Designing a binder for a Bacteroidota four helix bundle protein

The target is a four helix bundle protein from Bacteroidota, and the binder is a 77-residue minibinder.

Target sequence: MNNEQMSNNIILDKTYSFAVLMVRRSQKLVSEKKEYVLSKQILRSGTSIGANTEEAVGGISKKDFIAKLSIAYKEARETKYWLRILKDTGYISENEFQKYYTQSLILQEAIYKRECQTTKHI

Starting binder sequence: SALDEALDRLQAVVGELYSVEDADDSDDEDDENFQNALKYAAEQKAKFRAIVKKEGIKDPKVLLKKLEKYKDKVRAQ

A model of the two together, with the target as the first chain:
């Protein structure tokens, strides 16, 4: 397995694990808080990070790879926005917020690093 | 702001350093490793903010270059 494959596996694993957490958190917002609107928003954006990363890895060109990772990066930014709203409105605790927010920041940094690696080879 | 985004990215580096991305749905507020990561991130963000203020950094491009050097310092620890 070369360095590109290892780098892709890292972001695929991280984004998938985060997507699972977002599904579980969305389910709790529905079941425990009866919150049906923000839960859908964060579910979509939080799982789209990994979905777009999968599309990037499955693409046929470096331009397509970068374009899809850029979308994944934007979805992580949107997820951070929903997390701030959920914290500021009391739907999640400060500790829960910091857990998910820090993980979304780690994803953004990992995606950024992978984009930079690809741009250097173009 | 550009500074707020830089501080977020610094928090990401600390989070990676402490492996916080390996945490699952656990809601144990007694997670010492995670709490230590948050404390260290706050310390590093405060230090970086002070550097930005002391050096009068206003240009976002200069800020990002400074951030990249500071990230390397944090990773070397």
């Amino acid at each position: 397995m070369n360095n590109e494959q290892m780098s892709n596996n890292i972001i695929l694993d991280k984004t998938y694990s985060f997507a699972v957490l977002m599904v579980r958190r969305s389910q709790k917002l529905v079941s425990e808080k009866k919150e049906y609107v923000l839960s859908k928003q964060i579910l979509r954006s939080g799982t789209s990070i990994g979905a777009n990363t999968e599309e990037a890895v499955g693409g046929i060109s470096k331009k397509d790879f970068i374009a899809k990772l850029s979308i994944a990066y934007k979805e992580a930014r949107e997820t951070k926005y929903w997390l701030r709203i959920l914290k500021d409105t009391g739907y999640i605790s400060e500790n829960e917020f910091q857990k998910y927010y820090t993980q979304s920041l780690i994803l953004q940094e990992a995606i950024y690093k992978r984009e930079c690696q690809t741009t250097k080879h173009i | 702001s550009a500074l707020d985004e830089a501080l977020d990215r610094l928090q990401a580096v600390v989070g990676e350093l402490y492996s916080v991305e390996d945490a699952d749905d656990s809601d144990d507020e007694d997670d010492e490793n995670f709490q230590n990561a948050l404390k260290y991130a706050a310390e590093q963000k405060a230090k970086f903010r002070a550097i930005v203020k002391k050096e009068g950094i206003k240009d976002p491009k200069v800020l990002l270059k400074k951030l990249e050097k500071y990230k390397d310092k944090v990773r070397a620890q």

The structures and the effects on binding described here were all computed, not measured; they are likely, but remain unverified predictions from a structural model.

The first variant carried two replacements in the binder, A12I/E29Q. It was a far poorer predicted binder than the baseline, which stayed as it was. Ala12 sat on the binder's first helix, against the target's Leu105 and Glu109, while Glu29, in the loop between the first two helices, touched the target's Asn95. With both changes made, the model no longer placed either residue reliably, so the new contacts cannot be read. The bulk of isoleucine on a close-fitting helix face may have been the problem, but this variant cannot separate it from the loss of charge at position 29.

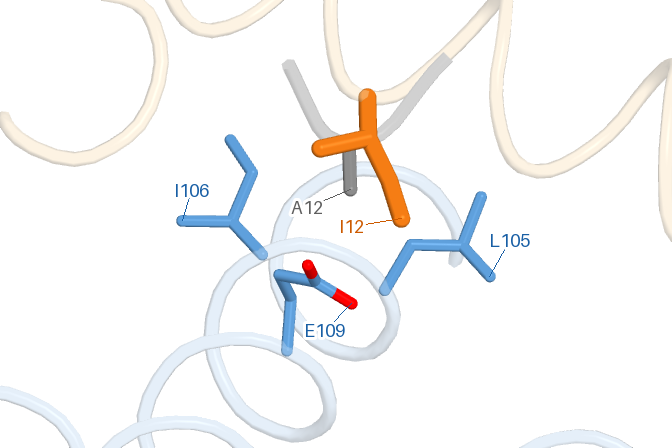
A12I in close-up, with the old side chain in gray, the new one in orange and the target's Leu105, Ile106 and Glu109 in blue. Only one of the repeated predictions is pictured each time, with dashes for its possible hydrogen bonds; the text follows the consensus of the predictions, so the two can differ.

Next came D24M, a single replacement in the same binder loop. Predicted binding was essentially unchanged, and the baseline was kept. Asp24 had made only marginal contact with the target's Leu21. Methionine, longer and uncharged, reached the target's Gln103 instead, and the binder's Ala12 also came to touch Ile106. Against that, the binder's Glu29 lost its contact with Asn95. The gains and the loss may simply have offset each other.

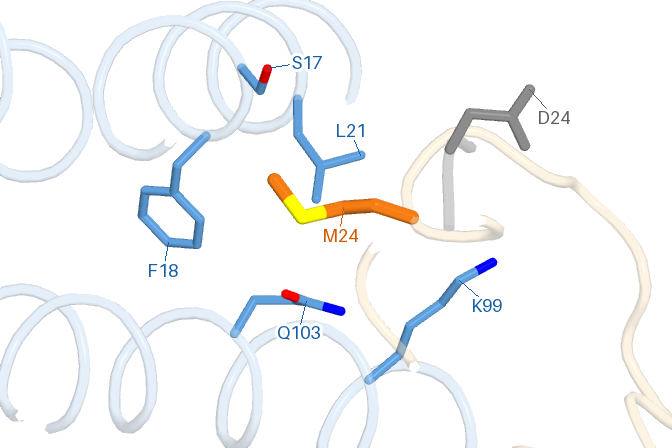
D24M in close-up, with the target's Ser17, Phe18, Leu21, Lys99 and Gln103.

The third variant, F34Y/K71R, paired a replacement on the binder's second helix with one on its third. The pair was predicted to bind far worse, so neither was carried forward. Phe34 lay against the target's Gln98 and Lys99. Tyrosine kept those contacts and added a hydrogen bond from its side chain to the target's backbone there. Arg71 kept the salt bridge that Lys71 had made with the target's Glu109, as expected when one positive charge replaces another. Elsewhere, the binder's Arg9 lost its contact with the target's Tyr112. The local contacts looked sound, so they do not explain the size of the drop, and the two replacements cannot be told apart.

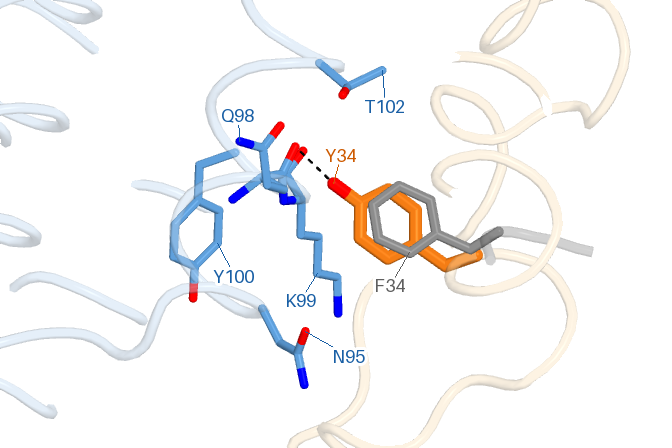
F34Y in close-up, with the target's Asn95, Gln98, Lys99, Tyr100 and Thr102.

A23L changed another residue of the binder's first loop. This variant was predicted to bind better, and it became the new baseline. Ala23 had made no lasting contact with the target. Leucine lay against the target's Lys99, and the backbone at position 23 formed a hydrogen bond with Gln103. The neighboring Val20 of the binder also gained a contact with the target's Thr102 and a backbone hydrogen bond to Gln103, while Ser26 gave up its backbone hydrogen bond to Lys99. A likely reason for the gain is that the larger, greasy side chain covered more of the target's surface, including the carbon-rich part of the lysine.

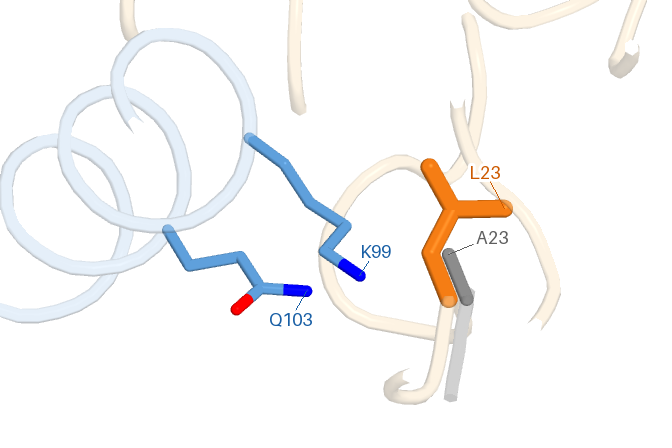
A23L in close-up, with the target's Lys99 and Gln103.

A12M/F34L, tested on that new baseline, altered one residue on each of the binder's first two helices. By the model it was far less likely to bind, and the baseline stayed put. Met12 touched the target's Leu105, Ile106 and Glu109, one residue more than alanine had reached. Leu34 kept the contact with Lys99 but lost the one with Gln98. The binder's Asp25 gained a salt bridge with the target's Arg24, whereas Glu29 lost Asn95 and Lys71 lost its salt bridge with Glu109. One plausible reading is that the flat aromatic ring at position 34 was missed, though the larger residue at position 12 could equally be to blame.

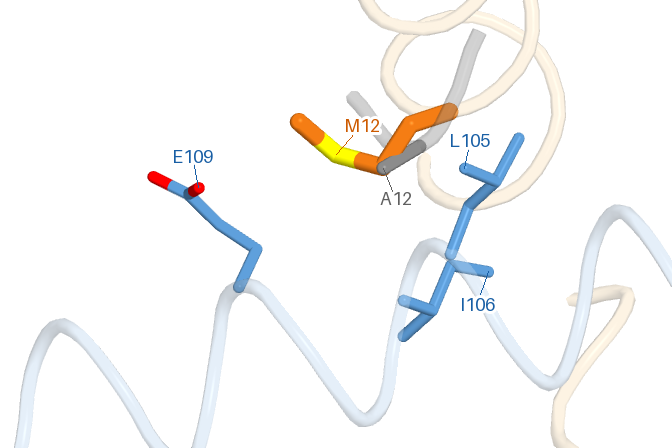
A12M in close-up, with the target's Leu105, Ile106 and Glu109.

With Q11A/D24M, a polar residue on the binder's first helix and an acidic one in its loop were both replaced. The result was a far poorer predicted binder, and the baseline did not change. Gln11 had hydrogen bonded to the target's Thr102 and rested on Leu105. Alanine cannot form that side-chain hydrogen bond, and it made only slight contact with Leu105. Met24 picked up contacts with Leu21, Lys99 and Gln103, but the binder's Leu23 lost its contacts with Lys99 and Gln103, and Val20 lost its hydrogen bond to Gln103. Since D24M alone had been harmless on the earlier baseline, the loss of Gln11 is a reasonable suspect, but not a proven one, because Leu23 was absent from that earlier test.

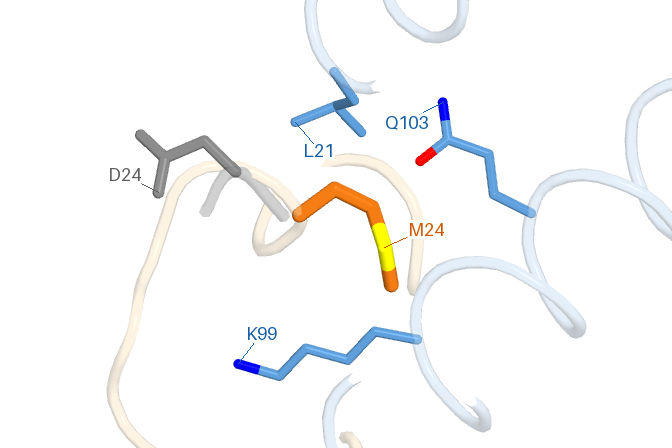
D24M in close-up, with the target's Leu21, Lys99 and Gln103.

L64V/K71M placed both of its replacements on the binder's third helix. Predicted binding was improved, and both were carried into a new baseline. Residue 64 made no lasting contact with the target either before or after, so any effect it had must have been indirect. Lys71 had formed a salt bridge with the target's Glu109; methionine, with no charge, made only passing contact there. Meanwhile the binder's Glu16 gained a salt bridge with the target's Lys14. The contacts at the two edited positions do not account for the improvement, and it cannot be assigned to either one. What the variant does show is that the Lys71 salt bridge could be given up without harm in this combination.

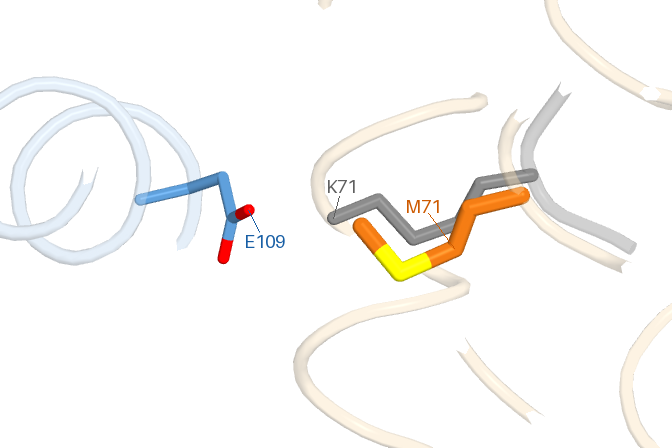
K71M in close-up, with the target's Glu109.

R9Y returned to the binder's first helix. It was predicted to bind far worse, and the baseline was retained. Arg9 had paired its positive charge with the target's Glu109 and lain against Tyr112. Tyrosine still touched Glu109, but it has no positive charge to offer, and the contact with Tyr112 disappeared. The binder's Ala12 gained a contact with Ile106, which did not make up the difference. Here a single replacement accounts for the whole result, and the lost charge pairing is a likely cause.

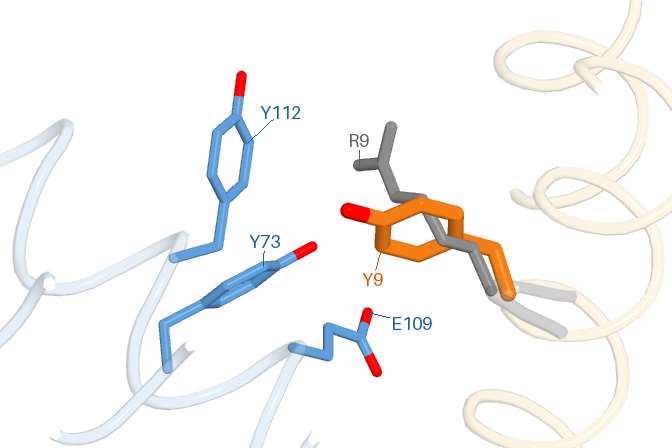
R9Y in close-up, with the target's Tyr73, Glu109 and Tyr112.

A12L tested a larger side chain at position 12 with nothing else altered. It too was a far poorer predicted binder, so alanine stayed. Leu12 touched the target's Leu105, Ile106 and Glu109, where Ala12 had met only Leu105 in this baseline. Yet the binder's Arg9 lost both its salt bridge with Glu109 and its contact with Tyr112, and Glu16 lost its salt bridge with Lys14. The likeliest explanation is size: the bulkier residue gained contacts of its own while its neighbors on the helix lost theirs.

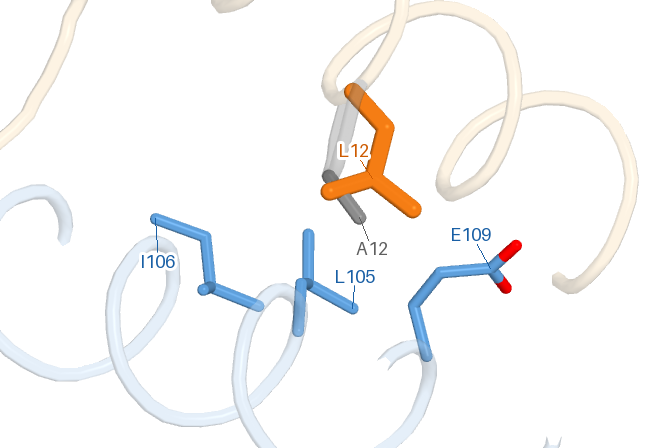
A12L in close-up, with the target's Leu105, Ile106 and Glu109.

D24E/M71F combined a small change in the binder's loop with a larger one on its third helix. Predicted binding was reduced, and the baseline held. Glu24 kept the negative charge and the backbone hydrogen bond to the target's Lys99. Phe71, like Met71 before it, made only marginal contact with Glu109. The binder's Ala12 gained Glu109, but Glu16 lost its salt bridge with Lys14 and Leu23 lost its hydrogen bond to Gln103. Those losses away from the edited residues fit the weaker prediction, but do not show which replacement caused them.

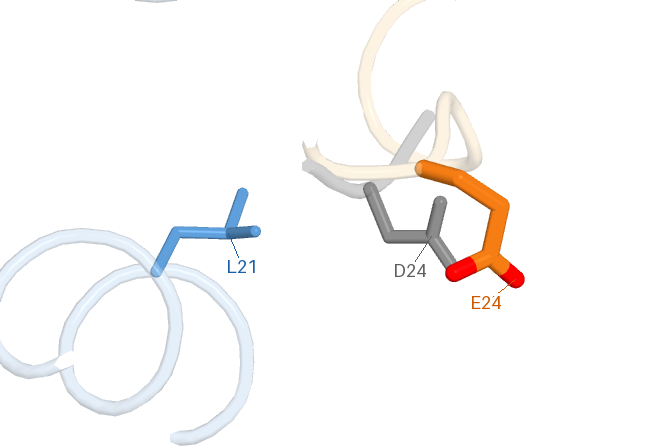
D24E in close-up, with the target's Leu21.

E29H changed a single acidic residue in the binder's loop. Predicted binding was about the same, and the baseline was left alone. Glu29 had hydrogen bonded to the target's Ser93 and rested on Asn95; histidine kept only a faint contact with Asn95. Losing these contacts cost little in the model, which suggests that they contributed little at this edge of the interface.

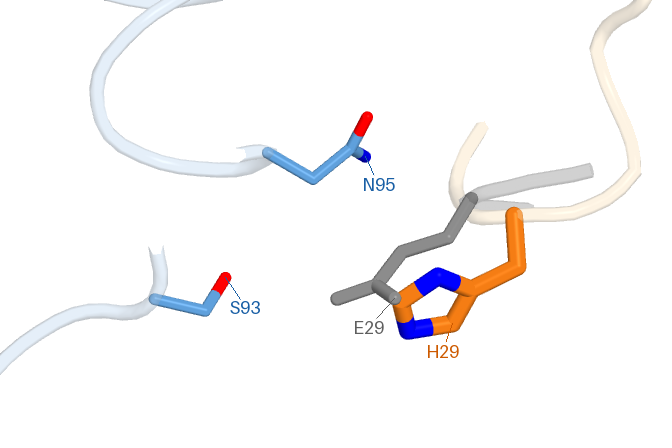
E29H in close-up, with the target's Ser93 and Asn95.

D8A removed a charged side chain from the binder's first helix. This was predicted to be harmless, neither helping nor hurting noticeably, and the baseline stayed. Asp8 had formed a salt bridge with the target's Lys80, hydrogen bonded to Tyr101, and touched both Tyr101 and Leu105. Alanine kept only Leu105. The binder's Asp25 gained a salt bridge with the target's Lys28, which may have helped to offset the lost charge pairing.

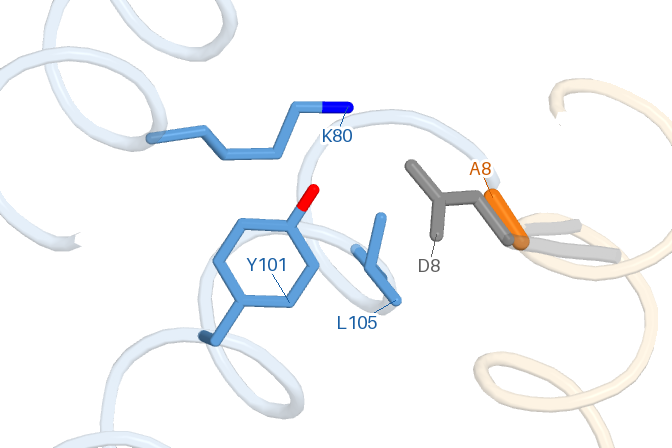
D8A in close-up, with the target's Lys80, Tyr101 and Leu105.

D8Q put a polar but uncharged side chain at the same position. Again the prediction barely moved, and the baseline was not replaced. Glutamine exchanged the salt bridge with the target's Lys80 for a hydrogen bond, kept Leu105 and lost Tyr101. As with alanine, the binder's Asp25 paired with Lys28. Together, the two variants suggest that a negative charge at position 8 is optional.

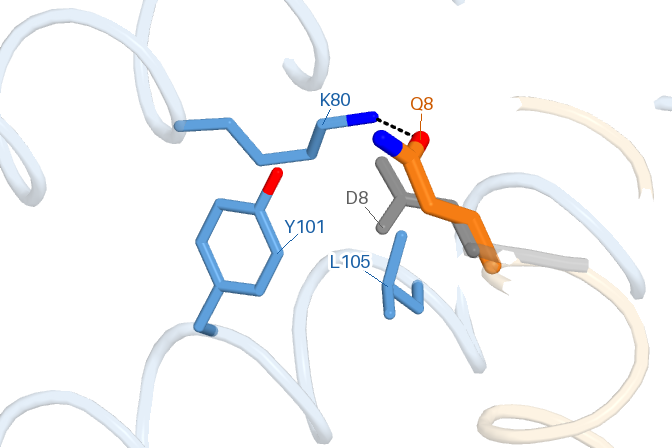
D8Q in close-up, with the target's Lys80, Tyr101 and Leu105.

L23A put alanine back at position 23, now alongside the changes on the third helix. It was predicted to bind worse, and leucine was kept. Alanine made only slight contact with the target's Lys99 and lost the backbone hydrogen bond to Gln103. The binder's Glu16 exchanged its salt bridge with Lys14 for a contact with Ile106, and Asp27 came close to the target's Glu96, an unfavorable meeting of two negative charges. The result mirrors the earlier gain from A23L, and the loss of greasy surface is again a likely reason.

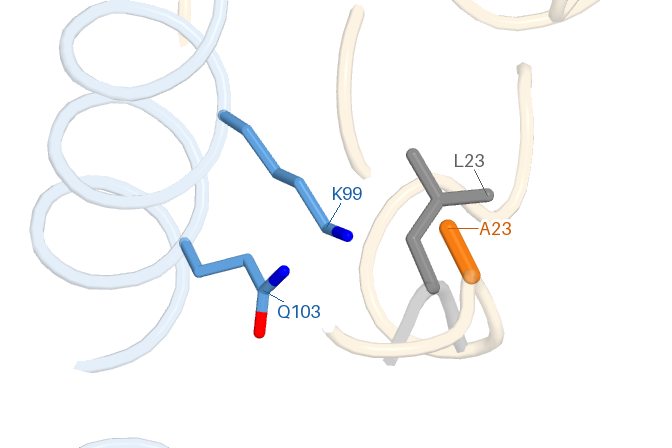
L23A in close-up, with the target's Lys99 and Gln103.

L23R/F34L replaced two residues that both touched the target's Lys99. The variant was a poorer predicted binder, and the baseline remained. Arg23 lost Lys99 and Gln103 and made only faint contact with Leu21, while Leu34 kept Lys99 but lost Gln98. The binder's Asp8 also lost Tyr101, and Val20 its hydrogen bond to Gln103. Placing a positive charge near the target's lysine was probably unhelpful, but the change at position 34 may have contributed as much.

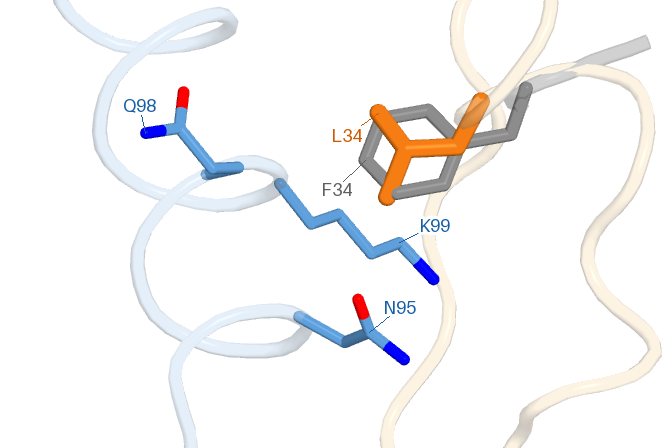
F34L in close-up, with the target's Asn95, Gln98 and Lys99.

F34H tested the second-helix aromatic position by itself. The model rated it far less likely to bind, so phenylalanine was retained. Histidine still lay against the target's Gln98 and Lys99. Elsewhere, the binder's Asp8 lost its contact with Tyr101, Glu16 exchanged Lys14 for Ile106, and Leu23 lost its hydrogen bond to Gln103. Histidine is smaller and more polar than phenylalanine, which may be why similar contacts were worth less.

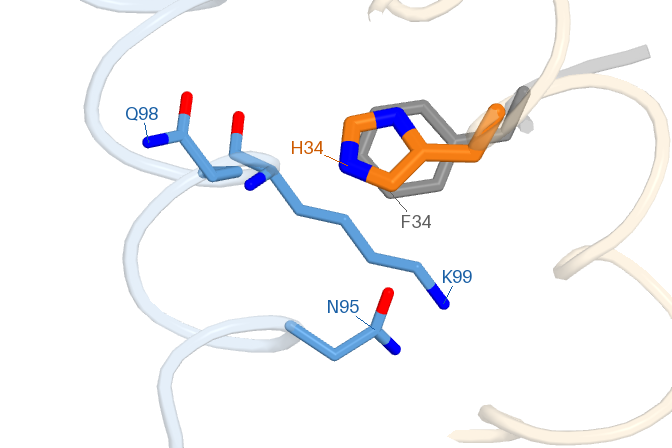
F34H in close-up, with the target's Asn95, Gln98 and Lys99.

The last variant, D8V/Q35T, changed one residue on each of the binder's first two helices. It was predicted to bind far worse, and the baseline stood. Val8 kept Leu105 but lost Lys80 and Tyr101, much as alanine had done. Gln35 had hydrogen bonded to the target's Asn95, and the shorter threonine made no lasting contact. The binder's Glu16 again exchanged Lys14 for Ile106, and Ala12 gained Glu109. Because losing the same Asp8 contacts had been harmless before, the missing Gln35 hydrogen bond is a candidate cause, though valine itself cannot be excluded.

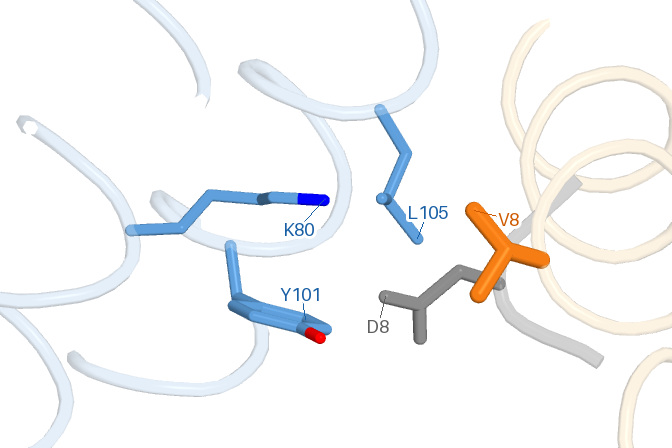
D8V in close-up, with the target's Lys80, Tyr101 and Leu105.

The best design overall was therefore the one carrying A23L, L64V and K71M, and it was predicted to bind far better than the starting binder.

Final binder sequence: SALDEALDRLQAVVGELYSVEDLDDSDDEDDENFQNALKYAAEQKAKFRAIVKKEGIKDPKVLVKKLEKYMDKVRAQ

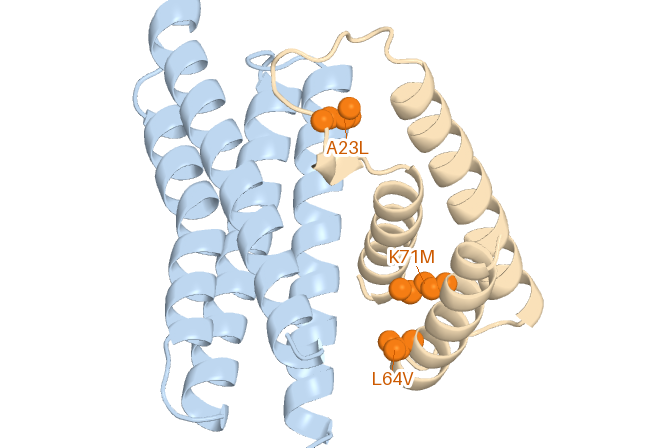
The whole final complex, with the target in pale blue, the binder in pale orange and the side chains that differ from the start as orange spheres.

For this target, the predictions favor a first helix that lies close and carries the right charge. Position 12 wants a small residue: leucine was far worse alone, and isoleucine and methionine were far worse in pairs. Position 9 wants arginine, facing the target's Glu109 and Tyr112. Gln11 is probably worth keeping for Thr102 and Leu105, though it was tested only in a pair. Position 8 is more forgiving, since alanine and glutamine both did as well as aspartate.

In the loop, position 23 favors a greasy side chain such as leucine beside Lys99 and Gln103; alanine was worse, and arginine was worse in a pair. Position 29 tolerated histidine, and position 24 tolerated methionine on the starting design, but changes at 24 made in pairs did badly for reasons that remain unclear.

On the second helix, position 34 favors phenylalanine against Gln98 and Lys99. Histidine alone was far worse, and tyrosine and leucine appeared only in pairs that lost ground. Gln35, which meets Asn95, is best left alone until it is tested singly. On the third helix, a salt bridge from position 71 to Glu109 seems unnecessary, as methionine was accepted there alongside L64V. The main things to avoid are bulk at position 12, loss of the positive charge at position 9, and polar substitutes for Phe34. More contacts did not reliably mean better predicted binding: several larger side chains touched more of the target and still did worse.